# Side-chain replacements in a nanobody designed against Candida auris uL30m

The target was uL30m, a protein of the large subunit of the mitochondrial ribosome, from the yeast Candida auris. Its site comprised the amino terminus, strands bearing Trp, Tyr, Ile and Leu side chains, and an adjacent helix with basic residues. The binder was a 116-residue nanobody, numbered sequentially along its chain rather than by an antibody scheme. All structures and binding effects described here were computed, and none was measured.

Target sequence, possibly one domain of the protein: MSQNWFYRITQLRSTIGMPPVTRKNIAALGLKRRNQTVYQRVSAATAHRLRLVKELVRIDLLKENEIEEAKKQDKQKWPKGFAQVGKL

Starting binder sequence: QVQLVESGGGLVQPGGRLRLSCAASGFTSEIIPMQWYRQSPGTERELVAAIPAIFDLTDYGDSVKGRFTISRDNAKTTVYLEMNSLKPEDTATYYCSALADDVDYWGRGTQVTVSS

Folding the sequences together gives this model.
Amino acid sequence: MSQNWFYRITQLRSTIGMPPVTRKNIAALGLKRRNQTVYQRVSAATAHRLRLVKELVRIDLLKENEIEEAKKQDKQKWPKGFAQVGKL
Amino acid sequence: QVQLVESGGGLVQPGGRLRLSCAASGFTSEIIPMQWYRQSPGTERELVAAIPAIFDLTDYGDSVKGRFTISRDNAKTTVYLEMNSLKPEDTATYYCSALADDVDYWGRGTQVTVSS
């Protein structure tokens, strides 16, 4: 069984006031609000979509087997100003 | 049409280094997610490195993190795998892979053997 790579995508900015095409691309990624994180399989189509909205999102790369741990960390984000040794 | 050609494999001593290349041609998109996998006889194919065609993001398999570096050229159709501090367990056939549209493309592989 081969593993796949995934984009971990976090919306950093609201889509309010953005052009319809930008809002469509954000929605197609499954993003609804600022600070929401979604996981999408790496593909040429998704990469193209991400390039269109790059200024609105943070993108990380994960292996398929890392997703469960990443979801746990998304729920337990460290407070601002905490030591950054464990997360970047 | 669509073609992936790996090169740069060979025999090297432990602690040595090699640079693999993957030349991609025949794709309609200029920027394609590219990956390296490896397989030793009797084992399953293992993720080595990925360059997912967004910004300069890269990621690596746990066993090679810190020793291998993936990169691509400005034409974005050739990717490289720089392998440093090679170990006998890195011995494998290394395959280049491209995630175009609805299919994954694979090269024929290039052999890397690390032996004293």

In the starting model, the binder's CDR2 loop lay across the target's strands and helix, while CDR1 and CDR3 met the target around Val42. Each round tested a variant against the parent, the best design at that point, and replacements were carried forward only when they improved on it.

## The tip of CDR2

The first round put leucine in place of the binder's Phe55, and predicted affinity decreased relative to the parent. The phenylalanine had rested against the target's Lys54 and Ile59. The variant could not be placed reliably, so its contacts were unknown, but leucine may have been too small to cover both the isoleucine and the aliphatic stem of the lysine.

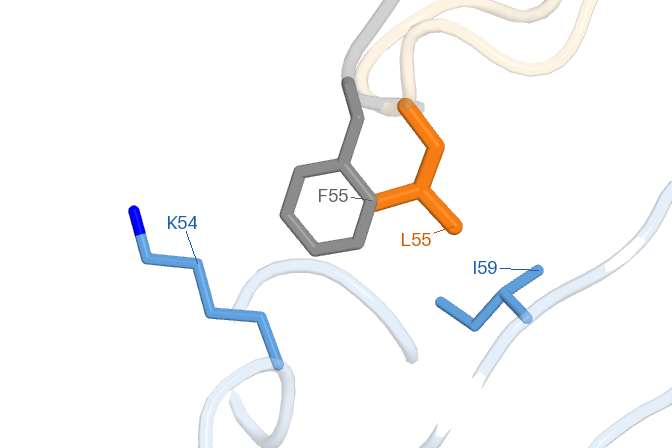
Leucine (orange) in place of Phe55 (gray), overlaid on the parent's pose, with the target's Lys54 and Ile59 in blue. Each close-up shows one of several predicted models, with close polar atoms joined by dashes; the description keeps to bonds found in a majority of the models.

Judged against the parent, tyrosine in place of Ile54 conferred diminished binding in the prediction. The isoleucine had nestled among the target's Tyr7, Leu50 and Arg51. Again no dependable arrangement emerged. A long, rigid ring with a polar tip plausibly fitted poorly where a compact hydrocarbon had sat.

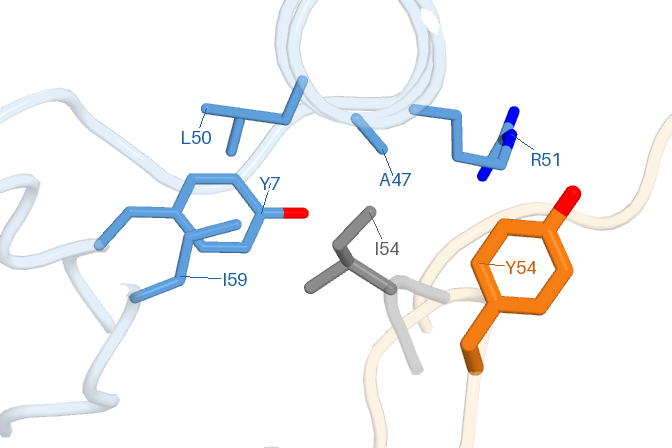
Tyrosine in place of Ile54, overlaid on the parent's pose, with the target's Tyr7, Leu50 and Arg51.

## CDR1, CDR3 and the surface around the target's Trp5 and Val42

The binder next received phenylalanine in place of Pro33 in CDR1, and a predicted enhancement of binding followed. Proline had touched the target's Val42, Ser43 and Ala44. The ring kept Val42 and reached Trp5 and Leu61, apparently joining these hydrophobic side chains into one cluster. The binder also shifted, giving up some contacts while its Glu30 formed a salt bridge with the target's Arg51 and its Ile32 met the target's Ser43 and Ala47. This variant became the parent.

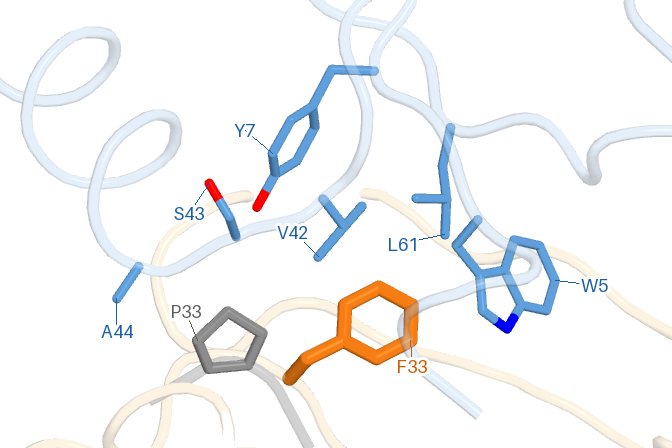
Phenylalanine in place of Pro33, with the target's Trp5, Val42, Ser43, Ala44 and Leu61.

With asparagine in place of Asp104 in CDR3, the binder was predicted to engage the target about as strongly as the parent did. The aspartate had only grazed the target's Met1 and Ser2, and the asparagine held no lasting contact. The negative charge seemed dispensable in this parent, which was retained.

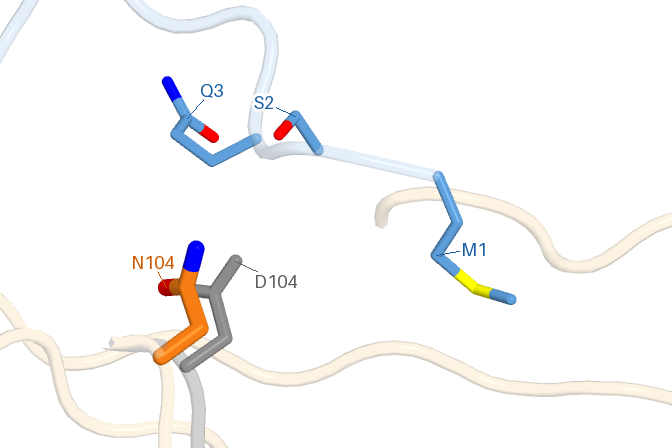
Asparagine in place of Asp104, with the target's Met1, Ser2 and Gln3.

When phenylalanine was put in place of Leu99, also in CDR3, predicted binding fell steeply. The leucine had merely brushed the target's Val42, and the variant's position was uncertain. So light a contact did not explain the loss, although the ring may have lacked room.

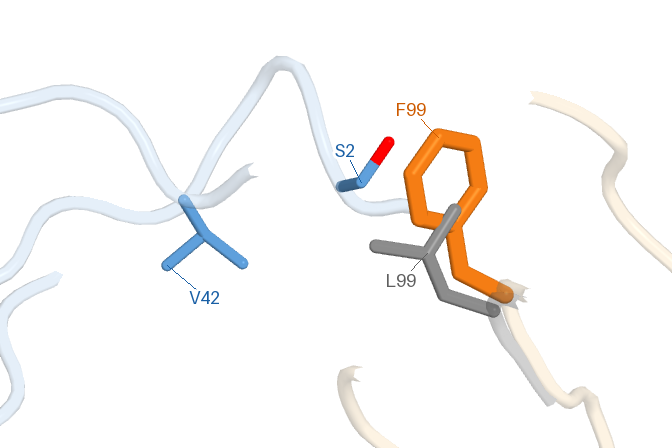
Phenylalanine in place of Leu99, overlaid on the parent's pose, with the target's Ser2 and Val42.

A double variant carried aspartate in place of Gln35 in CDR1 and tyrosine in place of Thr58 in CDR2, and its predicted affinity was far below the parent's. The glutamine had hydrogen-bonded to the target's Trp5, whereas the threonine had scarcely reached the target's Leu61. The shorter, charged aspartate might have missed that bond, but the complex was unresolved and neither replacement was tested alone.

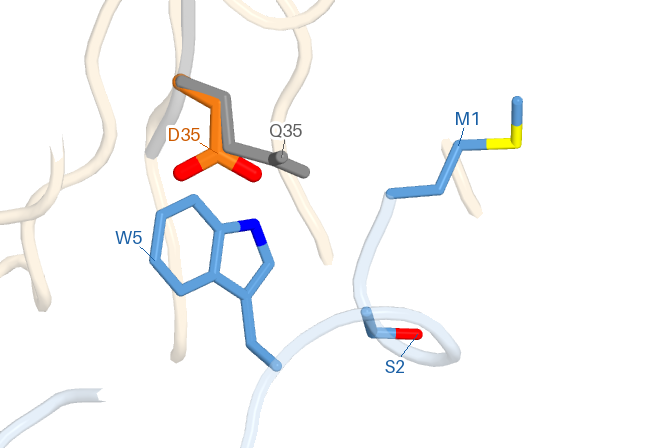
Aspartate in place of Gln35, overlaid on the parent's pose, with the target's Met1, Ser2 and Trp5.

Compared with the parent, threonine in place of Phe33 weakened predicted binding. No reliable model of this complex was obtained. A short, polar side chain presumably could not span the target's Trp5, Val42 and Leu61 as the ring had.

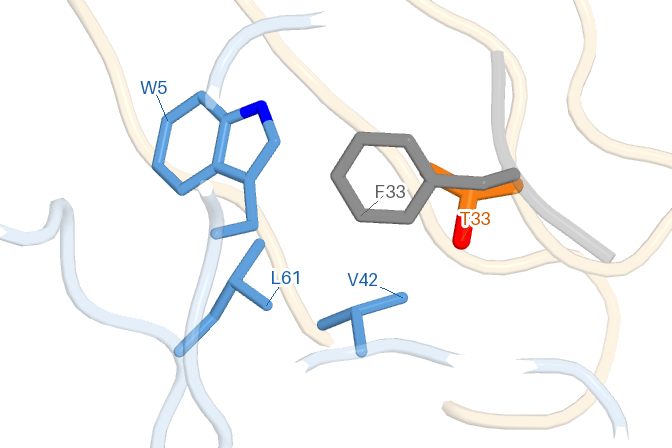
Threonine in place of Phe33, with the target's Trp5, Val42 and Leu61.

The binder was then given valine in place of Ile32 in CDR1 and leucine in place of Ala53 in CDR2, and a large predicted enhancement followed. Valine kept the isoleucine's contacts with the target's Ala44 and Ala47 but not Ser43. Neither residue at position 53 touched the target consistently. Elsewhere, the binder's Pro52, Asp59 and Leu99 gained contact with the target's Tyr7, Leu61 and Ser43, respectively. The binder may have seated itself better, but these modest changes did not clearly explain the gain, and neither replacement could be credited alone. Both were carried into the new parent.

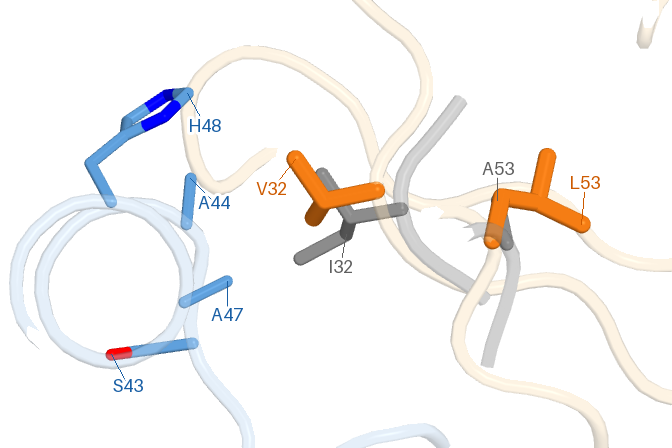
Valine in place of Ile32 and leucine in place of Ala53, with the target's Ser43, Ala44, Ala47 and His48.

The variant with valine in place of Phe33 was predicted to engage the target far less strongly than the parent did. By now the ring touched the target's Ser2 as well as Trp5, Val42 and Leu61. The variant found no well-defined position, and the result suggested that a small side chain was insufficient here even when hydrophobic.

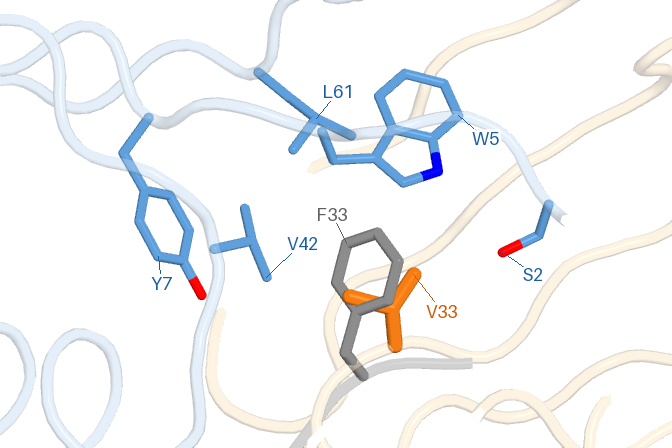
Valine in place of Phe33, with the target's Ser2, Trp5, Val42 and Leu61.

## CDR2 and CDR1 along the target's strands

When serine was put in place of the binder's Asp59 in CDR2, predicted binding went down. The aspartate had lain against the target's Trp5 and Leu61 and formed a salt bridge with its Lys63, despite the like charge of its Glu66 nearby. Serine preserved the Trp5 and Leu61 contacts and hydrogen-bonded to the Leu61 backbone. The link to Lys63 was lost, however, and apparently mattered more than relief from the repulsion.

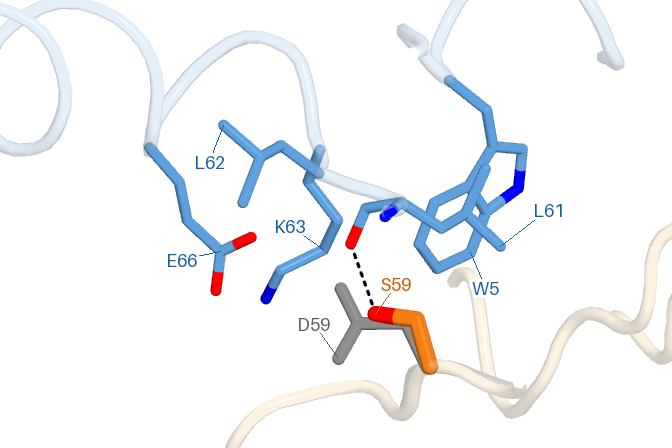
Serine in place of Asp59, with the target's Trp5, Leu61, Lys63 and Glu66.

Another double variant combined tyrosine in place of Phe33 with valine in place of Asp101 in CDR3, and computed affinity decreased sharply. The phenylalanine had occupied the target's Trp5 cluster, while the aspartate had only skimmed the target's Ala44. Burying a hydroxyl among nonpolar groups can be costly, but without a trustworthy structure or separate tests, the loss could not be assigned to either replacement.

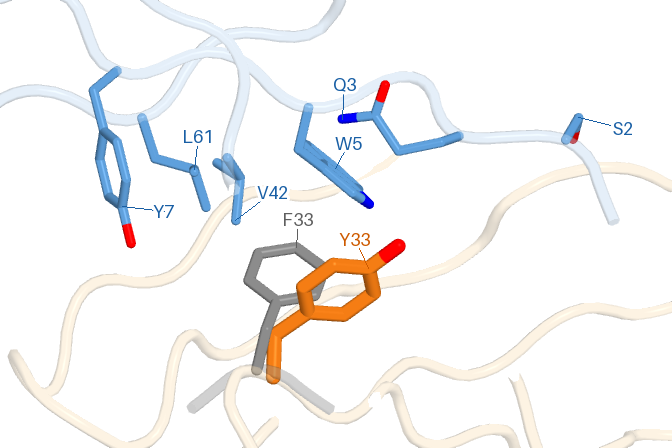
Tyrosine in place of Phe33, with the target's Ser2, Trp5, Val42 and Leu61.

Judged against the parent, isoleucine in place of Phe33 conferred greatly diminished binding in the model. Isoleucine still met the target's Trp5 and Leu61 but lost Ser2 and Val42. The binder's Val32 moved from the target's Ala47 toward Val42, and the binder's Gln35 and Tyr37 lost their packing against the target's Met1. The branched chain seemed to fill only part of the ring's space.

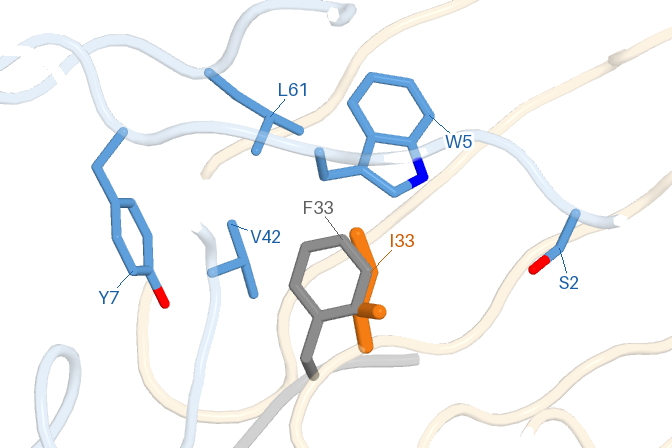
Isoleucine in place of Phe33, with the target's Ser2, Trp5, Val42 and Leu61.

Methionine was next introduced in place of Pro52 in CDR2, and the predicted result was stronger binding. Proline had touched the target's Tyr7 and Leu61. Methionine kept Tyr7 and exchanged Leu61 for Ala47, so its flexible chain may have helped by linking strand to helix. The binder's Asp59 and Asp62 also gained hydrogen bonds, to the target's Lys63 backbone and Asn65, respectively. This variant became the parent.

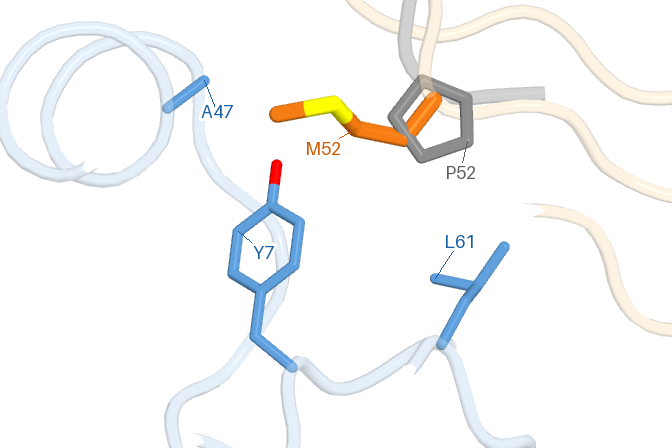
Methionine in place of Pro52, with the target's Tyr7, Ala47 and Leu61.

With phenylalanine in place of Leu57 in CDR2, the binder was predicted to engage the target much less strongly than the parent did. Leucine had leaned on the target's Ile59, and the ring extended to the target's Asp60 and Leu61 as well. Elsewhere, however, the binder's Glu30 lost its salt bridge with the target's Arg51, and Val32 and Tyr37 of the binder lost the target's Ala47 and Met1. The added bulk probably displaced the binder at a cost exceeding any local gain.

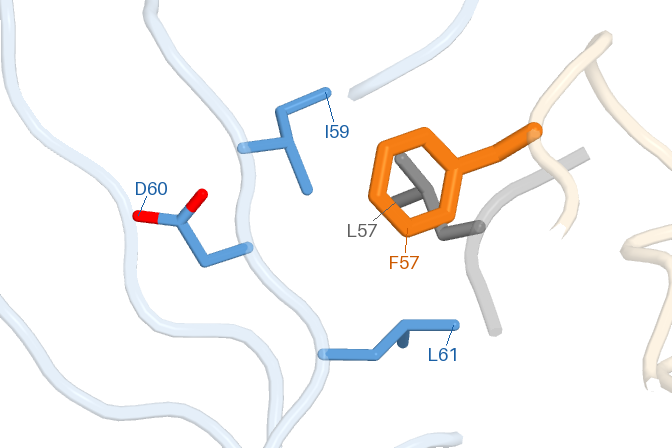
Phenylalanine in place of Leu57, with the target's Ile59, Asp60 and Leu61.

## The rim of the interface and the Trp5 cluster

When lysine was put in place of Asp104, predicted binding declined. In this parent the aspartate hydrogen-bonded to the target's Ser2, whereas lysine found no stable partner. Since neutral asparagine had been tolerated earlier, the penalty may have reflected lysine's length or positive charge near the target's amino terminus, or a bond that the earlier parent had lacked.

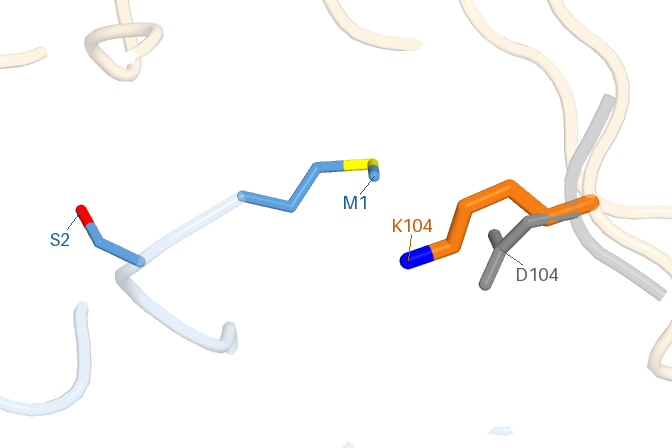
Lysine in place of Asp104, with the target's Met1 and Ser2.

Serine in place of Asp59 was tested again on the newer parent, and predicted affinity decreased. Contacts with the target's Trp5 and Leu61 survived, but the hydrogen bond to its Lys63 backbone disappeared, as did that from the binder's Asp62 to the target's Asn65. In both backgrounds, serine seemed unable to maintain the link to Lys63.

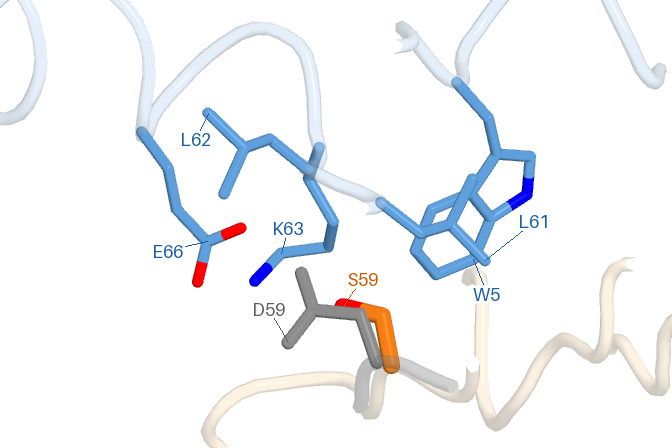
Serine in place of Asp59, with the target's Trp5, Leu61, Lys63 and Glu66.

Relative to the parent, tryptophan in place of Glu30 in CDR1 greatly weakened modelled binding. The salt bridge with the target's Arg51 gave way to packing against its Ala47 and His48 and a hydrogen bond to His48. The binder's Phe33 also lost the target's Leu61. The new contacts apparently could not repay the lost charge pair and the disturbed cluster.

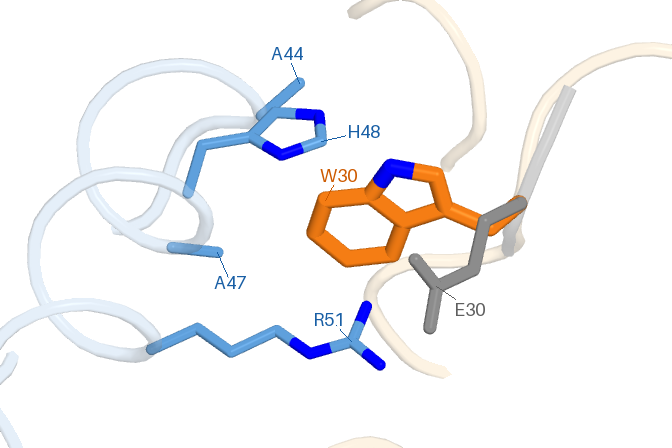
Tryptophan in place of Glu30, with the target's Ala47, His48 and Arg51.

The binder received glutamate in place of Asp102 in CDR3, with essentially no net effect on predicted binding. Both acids hydrogen-bonded to the backbone of the target's Ala44 and Ala45, and glutamate additionally touched the target's Ser43. Exposed backbone amides at the start of a helix suit a carboxylate, and either length appeared to serve. The parent was retained.

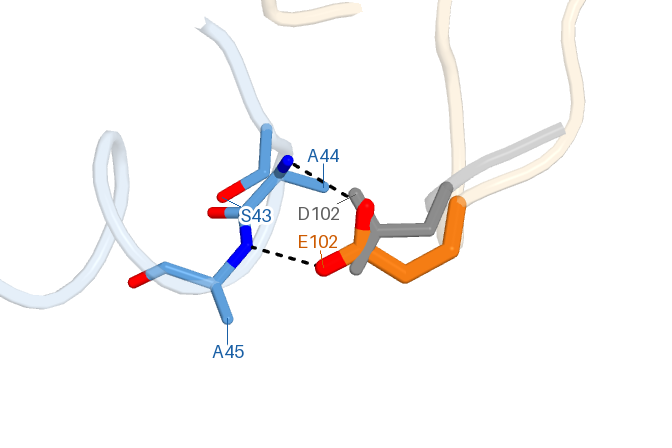
Glutamate in place of Asp102, with the target's Ser43, Ala44 and Ala45.

The variant with leucine in place of Phe33 was predicted to engage the target far less strongly than the parent did. Leucine kept Trp5 but lost the target's Ser2, Val42 and Leu61. The binder shifted, drawing its Tyr37 and Arg45 away from the target's Met1. Like isoleucine, leucine seemed to lack the broad, flat face that held the cluster together.

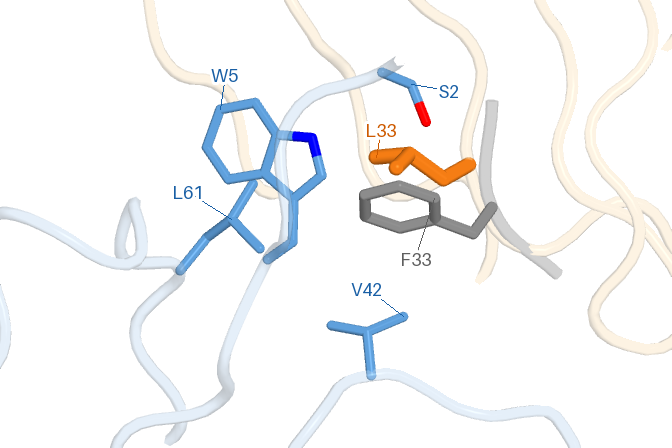
Leucine in place of Phe33, with the target's Ser2, Trp5, Val42 and Leu61.

## The complete interface

The best design carried valine in place of Ile32, phenylalanine in place of Pro33, methionine in place of Pro52 and leucine in place of Ala53. It was predicted to bind far better than the starting design, and its interface was modelled with confidence.

Final binder sequence: QVQLVESGGGLVQPGGRLRLSCAASGFTSEIVFMQWYRQSPGTERELVAAIMLIFDLTDYGDSVKGRFTISRDNAKTTVYLEMNSLKPEDTATYYCSALADDVDYWGRGTQVTVSS

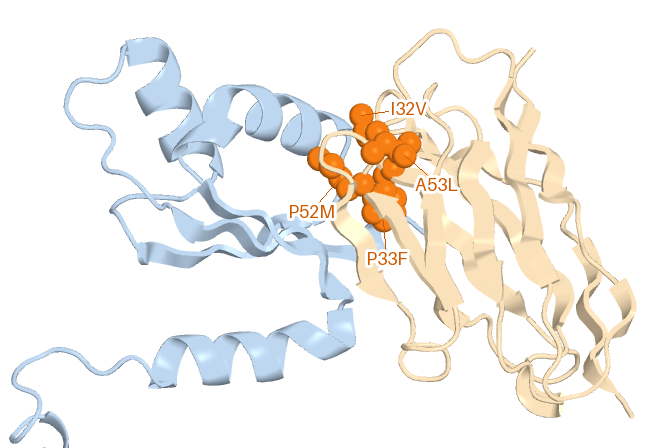
The final complex, with the target pale blue, the binder pale orange and side chains that differ from the start as orange spheres.

The predictions favored a hydrophobic center built on the binder's Phe33, which spanned the target's Trp5, Val42 and Leu61 and outperformed every smaller residue tried. In CDR2 they favored flexible methionine at position 52, compact isoleucine at 54, aromatic phenylalanine at 55 and leucine at 57, together covering the target from Tyr7 and Ile59 to the helix. Val32 and Leu53 of the binder were supported only as a pair.

Around this center, the predictions favored acidic binder residues, with Glu30 facing the target's Arg51 and Asp59 reaching its Lys63. Either acid served at binder position 102, and aspartate or asparagine at 104. They disfavored lysine at 104, serine at 59, and aromatic bulk at 30, 54, 57 and 99, even where a larger ring added local contacts.